# Side-chain replacements in a minibinder against transcription elongation factor GreAB

The binder covers a patch of the Pseudomonadota transcription elongation factor GreAB where aromatic and polar side chains on β-strands lie beside an acidic stretch of short helices and loop. All structures and effects on binding described here are computed estimates, untested by experiment.

Target sequence: MNRTATALRVLTELDHVRIDRLLSRSQQASGDALHSVLDDADIVPNRQVPADVVTMYTQVRVEDPRDGSQRKLTVCYPEDADPAAGFVSVLSPIGTALLGRRIGETAEWSAPGGTVQKLRIVELLFQPEASGDFTL

Starting minibinder, 69 residues: SEAERILERANARLNRDAEAMGPDMARRIFILILKASGGAGNPGDREPFYGVMREVERLFEEFERRRRQ

In silico complex, binder last:
């Protein structure tokens, strides 16, 4: 099966290093999908990341393809997770599915019970790197 | 809108001063701005927005105070 071969993610060097450190500290957490993202990702210098890539602390507008509903999400480290503000941990299924994808791509993950959930990335509302912030 | 202008000013201020602030303060302000932006959307829920933005202003004032020393 070649579906995984078409799912290359793009990560900044800083995000890769920090997420790798995070996973080392929480080895018992269910992070197998995130480990695969780190292993397979195209890693770029922070200042060269394309502006349409979901990096850490990028705020996106996403759309549920089943009903067209939209919401804002921000991929963050666990300490900043806040559902009311749309902050989803990179360790969560949703956060892992979004990280490193681009505008127009669909994030997919398995819900409990095995149902595949999908969100389409419609717009990047804020990317730290595009705004000149390379230290988050 | 007024909220959008407030956020734009705060972002511009953060981008200008981030290096001088150091990474911890810049990160704290950035996250608060994003949370204000992510939670904003319903006029009836504006109190959380202004509360967050008051904390952002407090941190900018703290930075300015330290810079003058």
């Amino acid at each position: 099966m070649n579906r995984t071969a078409t799912a290359l993610r793009v990560l900044t060097e800083l995000d890769h290093v920090r997420i790798d450190r995070l996973l080392s500290r929480s080895q018992q957490a269910s992070g197998d999908a995130l480990h695969s993202v780190l292993d397979d990702a195209d890693i770029v210098p922070n200042r060269q990341v394309p502006a349409d890539v979901v990096t850490m602390y990028t705020q996106v507008r996403v759309e549920d393809p089943r009903d067209g509903s939209q919401r804002k999400l921000t991929v963050c480290y666990p300490e900043d997770a806040d559902p009311a503000a749309g902050f989803v941990s990179v360790l969560s299924p949703i956060g892992t599915a979004l990280l490193g994808r681009r505008i127009g791509e669909t994030a997919e993950w398995s819900a409990p019970g095995g149902t595949v959930q999908k969100l389409r990335i419609v717009e990047l509302l804020f990317q730290p790197e595009a705004s000149g912030d390379f230290t988050l | 809108s007024e909220a959008e202008r407030i956020l734009e000013r705060a972002n511009a201020r953060l981008n200008r001063d981030a290096e001088a602030m150091g990474p911890d303060m810049a990160r704290r302000i950035f996250i608060l701005i994003l949370k204000a932006s992510g939670g904003a959307g319903n006029p009836g829920d504006r109190e959380p927005f202004y509360g967050v933005m008051r904390e952002v202003e407090r941190l900018f004032e703290e930075f300015e105070r330290r810079r003058r020393q």

The starting binder engages this surface through its second helix. Its Phe30, Ile31 and Leu34 together cover the target's Tyr57, Phe87 and Phe126. Binder Arg27 forms salt bridges with target Glu79 and Asp80, binder Lys35 pairs with target Asp82, and binder Ser37 hydrogen-bonds to target Gln59 and Lys72. Each variant is made from, and compared with, the current lead, meaning the best design so far.

1. When the replacement of isoleucine 31 with tyrosine is introduced, the complex is predicted to be much weaker. In helix 2, Ile31 rests against the target's Tyr57 and Asp80, whereas the variant has no reliably modeled binding position. A long aromatic side chain may be too large for a space that suits a compact, branched one. The starting design remains the lead.

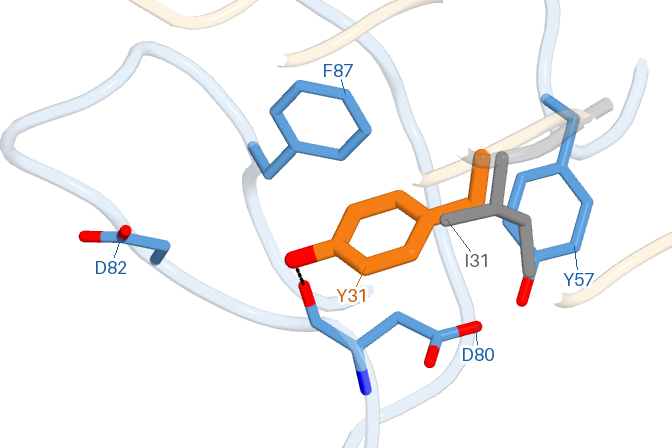
Isoleucine 31 to tyrosine, with the old side chain in gray, the new one in orange, and target Tyr57, Asp80, Asp82 and Phe87 in blue. Only one of the repeated predictions is pictured each time, with dashes for its possible hydrogen bonds; a bond that most other predictions lack is treated as absent in the text.

2. The binder is modified by changing lysine 35 to methionine and alanine 40 to arginine, and its predicted affinity falls sharply. Lys35 pairs with target Asp82 and lies against Ala85 and Phe87, while the binder's Ala40, in a loop, has no stable contact. The variant cannot be placed on the target with confidence. Either the lost charge at 35 or the added bulk and charge at 40 could be responsible, and neither replacement is kept.

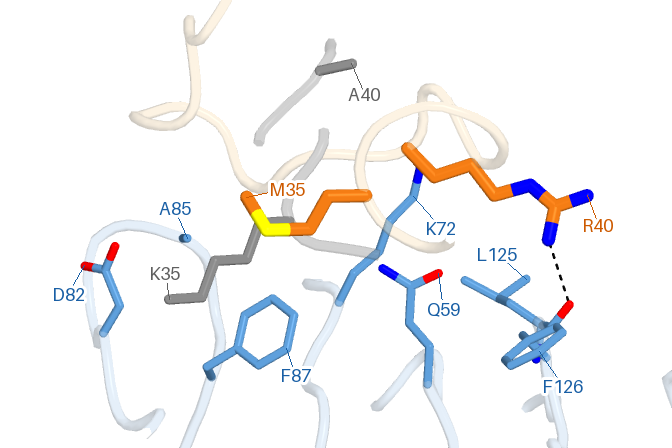
Lysine 35 to methionine and alanine 40 to arginine, with target residues including Lys72, Asp82, Ala85 and Phe87.

3. When introduced into this binder, glycine 39 to valine improves predicted binding. Gly39, at the end of helix 2, has no side chain and makes no lasting contact. Valine reaches the target's Ala85, and covering that methyl group with a small hydrophobic side chain plausibly accounts for the gain. This variant becomes the current lead.

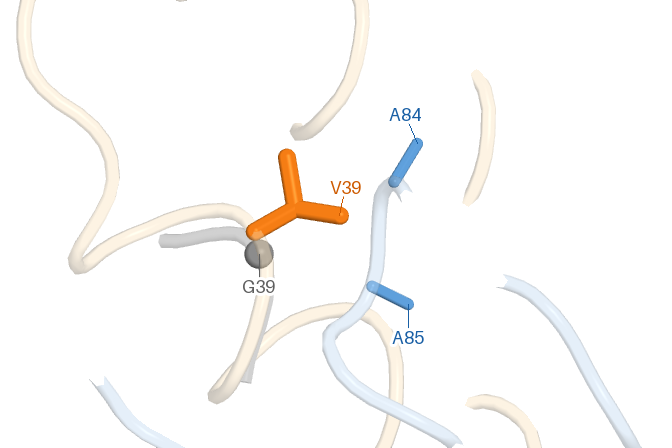
Glycine 39 to valine, beside target Ala84 and Ala85.

4. With leucine 34 to aspartate, modeled binding weakens greatly. In the current lead, Leu34 sits at the center of the interface against target Gln59, Phe87 and Phe126. With aspartate, no dependable complex emerges. The likely cause is the cost of stripping water from a carboxylate and burying it between aromatic rings that offer no countercharge. Leucine stays.

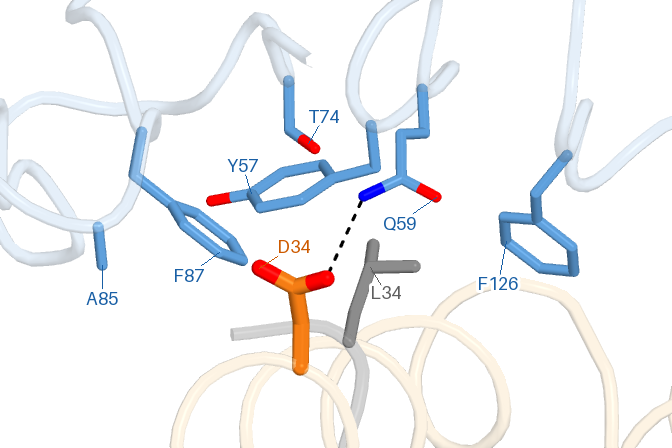
Leucine 34 to aspartate, among target residues including Tyr57, Gln59, Phe87 and Phe126.

5. When lysine 35 to glutamine and glycine 41 to glutamate are introduced, the computed complex is far weaker. Lys35 bonds to the target's Asp82 side chain and Asp80 backbone, and the binder's loop residue Gly41 only grazes target Lys72. The variant's position is too uncertain to assign contacts. Making the binder more negative near an acidic patch may hurt, as may stiffening the loop, but the two replacements cannot be judged separately. Both are dropped.

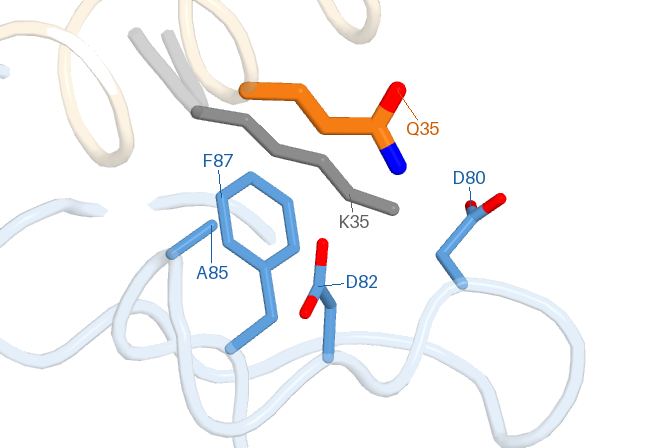
Lysine 35 to glutamine, with target Asp80, Asp82, Ala85 and Phe87.

6. The binder is modified by changing valine 52 to tyrosine, and its predicted affinity rises substantially. Val52, on helix 3, has no consistent contact with the target. The longer tyrosine lies against target Ala85 and hydrogen-bonds to Asp82, and binder Leu34 also gains a backbone hydrogen bond to target Gln59. A ring tipped with a hydroxyl seems well matched to a spot where a methyl group neighbors a carboxylate. The new lead carries Val39 and Tyr52.

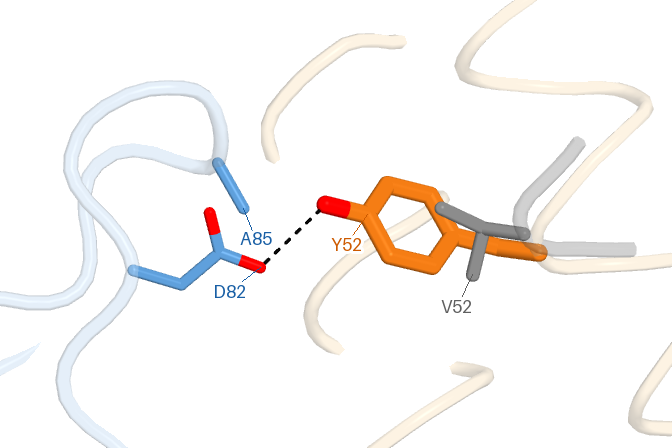
Valine 52 to tyrosine, beside target Asp82 and Ala85.

7. When introduced into this lead, lysine 35 to alanine severely impairs predicted binding. Lysine engages the target's Asp80 backbone, Asp82, Ala85 and Phe87, and alanine retains only the contact with Phe87. In this lead, a methyl group that cannot form polar bonds appears to be a poor substitute beside the acidic stretch. Lysine is retained.

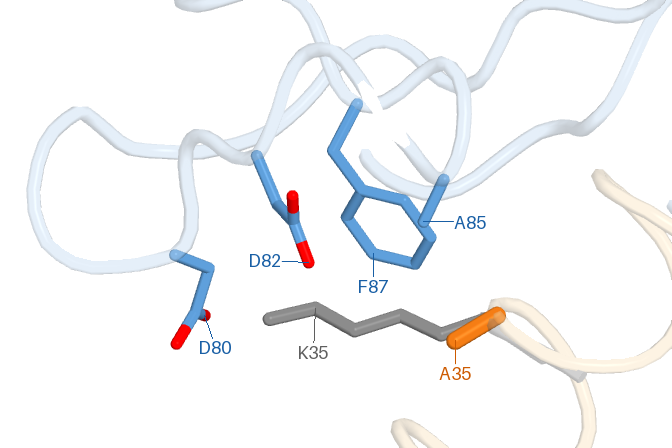
Lysine 35 to alanine, with target Asp80, Asp82, Ala85 and Phe87.

8. With arginine 27 to tyrosine and glycine 38 to tyrosine, binding is expected to weaken markedly. Both positions lie on helix 2, where Arg27 bonds to target Tyr57 and Asp80, and Gly38 skims target Gln59, Lys72 and Ala85. Modeling finds no convincing arrangement for the variant. Losing a salt bridge could explain this, as could forcing a ring into the narrow gap beside glycine. The lead is unchanged.

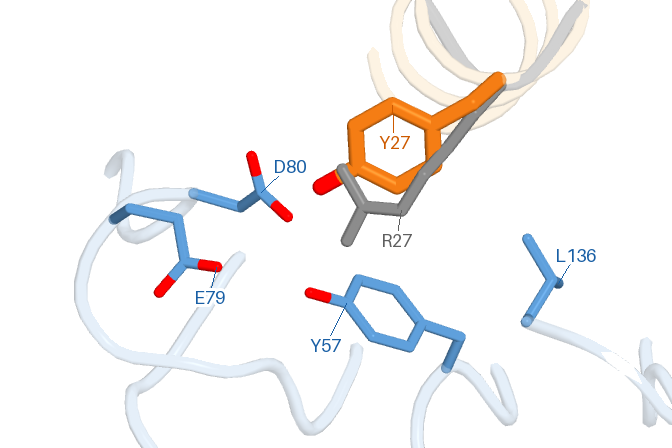
Arginine 27 to tyrosine, with the variant overlaid on the earlier design's pose near target Tyr57, Glu79, Asp80 and Leu136.

9. When lysine 35 to glutamate is introduced, the modeled complex is much weaker. The lysine's positive tip sits by target Asp82 and the backbone of Asp80, and the glutamate variant has no well-defined placement. Reversing the charge probably turns attraction to this acidic surface into repulsion. The replacement is set aside.

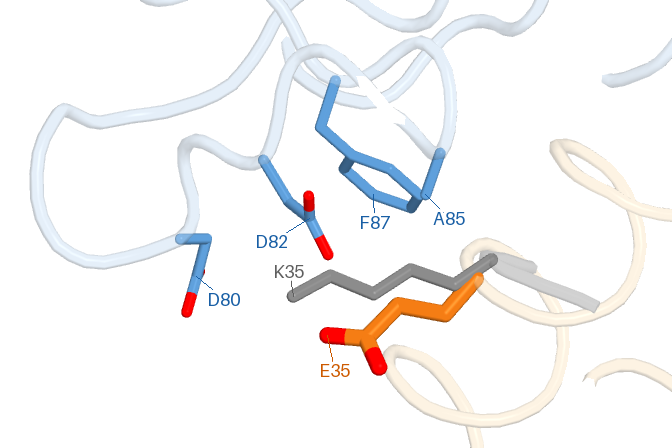
Lysine 35 to glutamate, with target Asp80, Asp82, Ala85 and Phe87.

10. The binder is modified by changing phenylalanine 30 to arginine, and its computed affinity rises. Both side chains lie against target Phe126 and Leu136, a reminder that arginine has a hydrocarbon stem as well as a charge. Elsewhere, binder Ser37 gains a hydrogen bond to target Lys72, while binder Lys35 and Tyr52 lose their packing against target Asp82 and Ala85, respectively. These mixed shifts do not clearly explain the gain. Arg30 joins the lead.

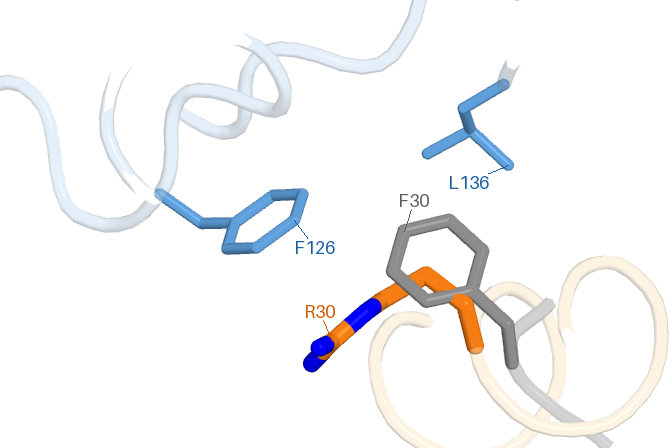
Phenylalanine 30 to arginine, beside target Phe126 and Leu136.

11. When introduced into this binder, aspartate 45 to leucine has essentially no effect on predicted binding. Asp45 lies in the loop before helix 3 and has no regular partner on the target. Leucine only brushes target Ala84, apparently too lightly to matter by itself. The lead keeps aspartate.

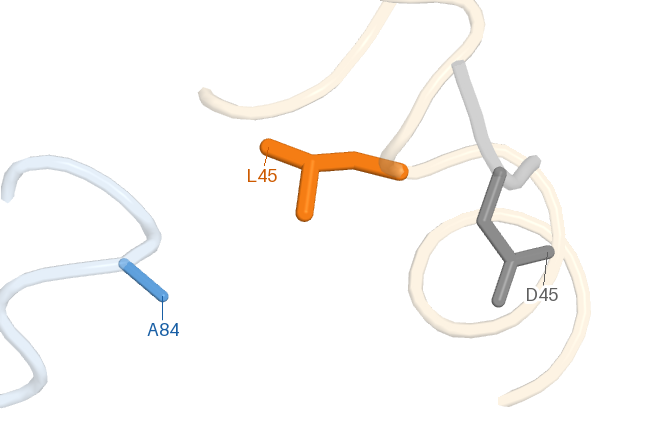
Aspartate 45 to leucine near target Ala84, with the old binder overlaid on the new pose.

12. With lysine 35 to serine, predicted binding holds about steady. Serine gives up the bonds to target Asp80 and Asp82 and makes only glancing contact with Ala85 and Phe87, so the salt bridge appears dispensable in this lead. The contacts do not explain why serine fares so differently from alanine. Its hydroxyl may sit more comfortably by the acidic surface, or Arg30, absent in the alanine variant, may compensate. The lead retains Lys35.

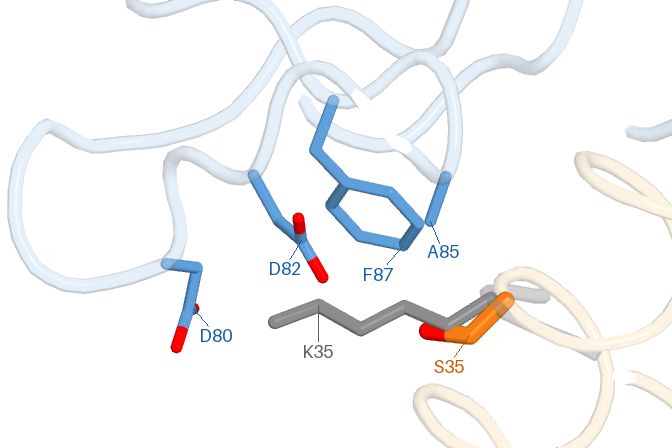
Lysine 35 to serine, with target Asp80, Asp82, Ala85 and Phe87.

13. When arginine 30 to valine and glutamate 57 to arginine are introduced, the complex is predicted to be about as tight as before. Valine keeps the contacts with target Phe126 and Leu136, while binder position 57, on helix 3, engages the target with neither side chain. Position 30 may simply tolerate a small residue, although the added positive charge at 57 could mask a loss. Neither replacement is carried forward.

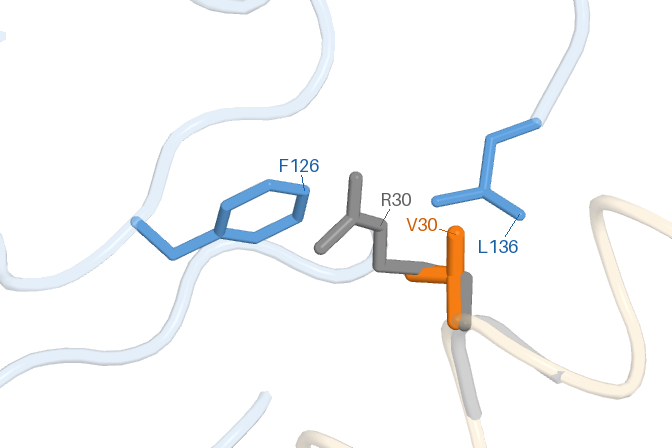
Arginine 30 to valine, beside target Phe126 and Leu136.

14. The binder is modified by changing serine 37 to glutamate, and its expected affinity falls. Ser37 hydrogen-bonds to target Gln59 and Lys72, and glutamate preserves only the backbone bond to Lys72. Binder Leu34 also loses its packing against Gln59, although binder Ile31 and Tyr52 gain some contact. A short hydroxyl seems to fit this polar site better than a longer acid, even with a lysine nearby. Serine stays.

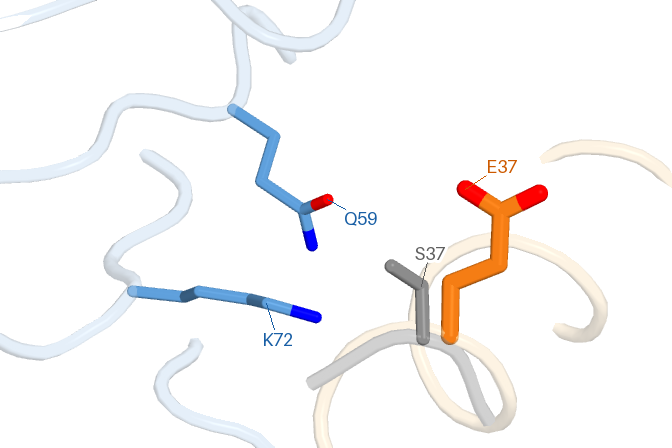
Serine 37 to glutamate, beside target Gln59 and Lys72.

15. When introduced into the current lead, arginine 30 to tryptophan impairs modeled binding. Tryptophan still meets target Phe126 and Leu136 and also reaches Tyr57, Pro128 and Phe134. Other contacts appear too, including a backbone bond from binder Ala40 to target Lys72, while binder Ser37 loses its side-chain bond to that lysine. The contacts leave the decline largely unexplained, and they show that touching more of the target need not help. Arg30 remains.

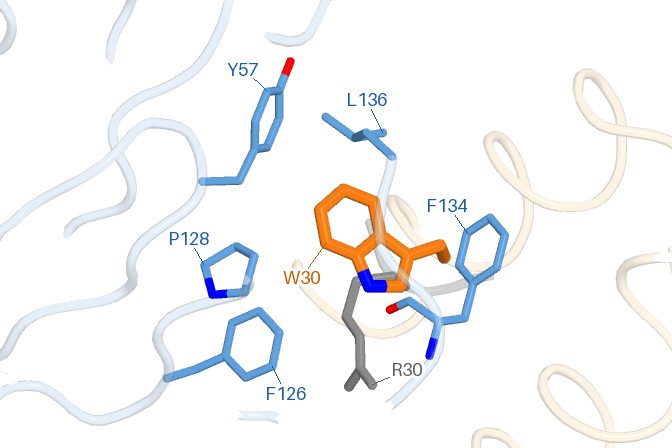
Arginine 30 to tryptophan, among target Tyr57, Phe126, Pro128, Phe134 and Leu136.

16. With aspartate 45 to leucine and proline 48 to histidine, predicted binding improves. Neither original residue has a persistent contact, and both new ones lightly touch target Ala84. Binder Ile31, Lys35 and Tyr52 gain packing against target Asp80, Asp82 and Ala85, respectively, while binder Ser37 loses its side-chain bond to target Lys72. Since Leu45 alone is neutral in the same lead, His48 appears to matter, by itself or together with leucine, perhaps by changing how the start of helix 3 sits. Both replacements enter the lead.

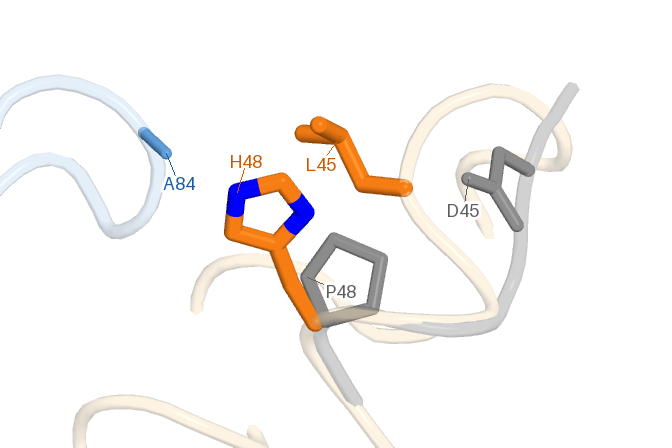
Aspartate 45 to leucine and proline 48 to histidine near target Ala84, with the old binder overlaid on the new pose.

17. When valine 39 to tryptophan is introduced, the computed complex is far weaker. Valine rests on target Ala85, whereas tryptophan spans Ala84 and Ala85, and binder Lys35 loses its packing against target Asp82. The large ring may crowd its neighbors, though these modest contact changes hardly account for so large a drop. Valine is kept.

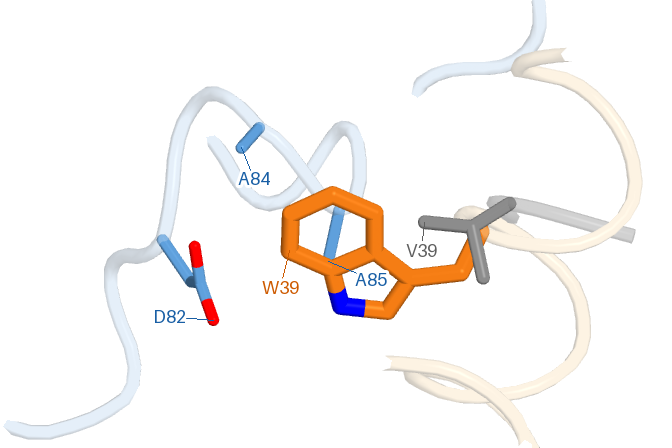
Valine 39 to tryptophan, with target Asp82, Ala84 and Ala85.

18. The binder is modified by changing arginine 30 to tyrosine and tyrosine 52 to phenylalanine, and its predicted affinity falls steeply. Tyr30 maintains contact with target Phe126 and Leu136 and adds Asp133. Phe52 still covers target Ala85 but lacks the hydroxyl that bonds to Asp82. That lost bond is a plausible cause, but other aromatic residues at 30 also trail arginine, so either replacement may contribute. Neither is adopted.

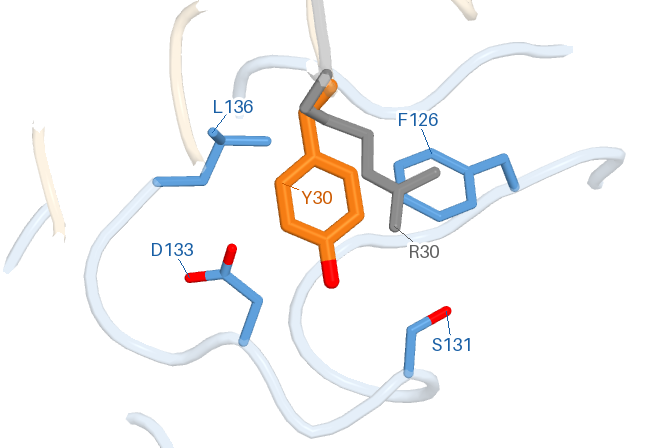
Arginine 30 to tyrosine, with target Phe126, Ser131, Asp133 and Leu136.

The best design overall is variant 16, which is predicted to bind far better than the starting binder. It combines phenylalanine 30 to arginine, glycine 39 to valine, aspartate 45 to leucine, proline 48 to histidine and valine 52 to tyrosine, and its interface is modeled with confidence.

Final sequence: SEAERILERANARLNRDAEAMGPDMARRIRILILKASGVAGNPGLREHFYGYMREVERLFEEFERRRRQ

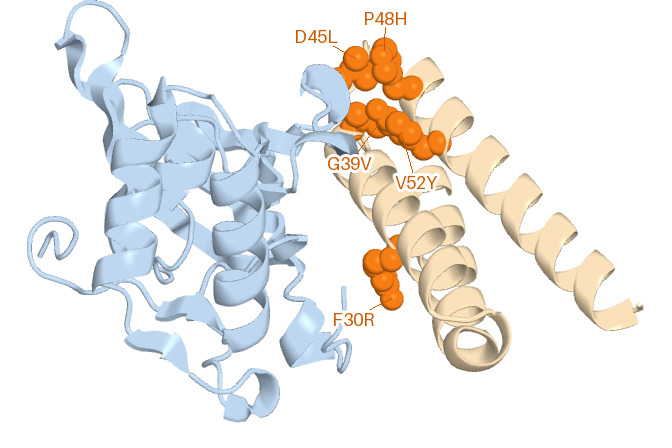
The whole final complex, with the target in pale blue, the binder in pale orange, and side chains that differ from the start as orange spheres.

Against this target, the predictions favor a binder whose second helix sets aliphatic side chains, Ile31 and Leu34, on the target's aromatic patch of Tyr57, Phe87 and Phe126. Polar contacts frame this core: binder Arg27 and Lys35 meet target Asp80 and Asp82, and the small binder Ser37 meets target Gln59 and Lys72. Arg27 is never varied alone, and serine can stand in for Lys35 in at least one lead. At the edges, the models prefer arginine to an aromatic ring at binder position 30, a compact valine at 39, and especially a tyrosine at 52 that reaches both Asp82 and Ala85 of the target. Leu45 and His48 help as a pair.

The predictions disfavor acidic side chains at binder positions 34, 35 and 37, alanine at 35, and bulky rings at 31 and 39. Matching the size and polarity of each site appears to count for more than enlarging the area of contact.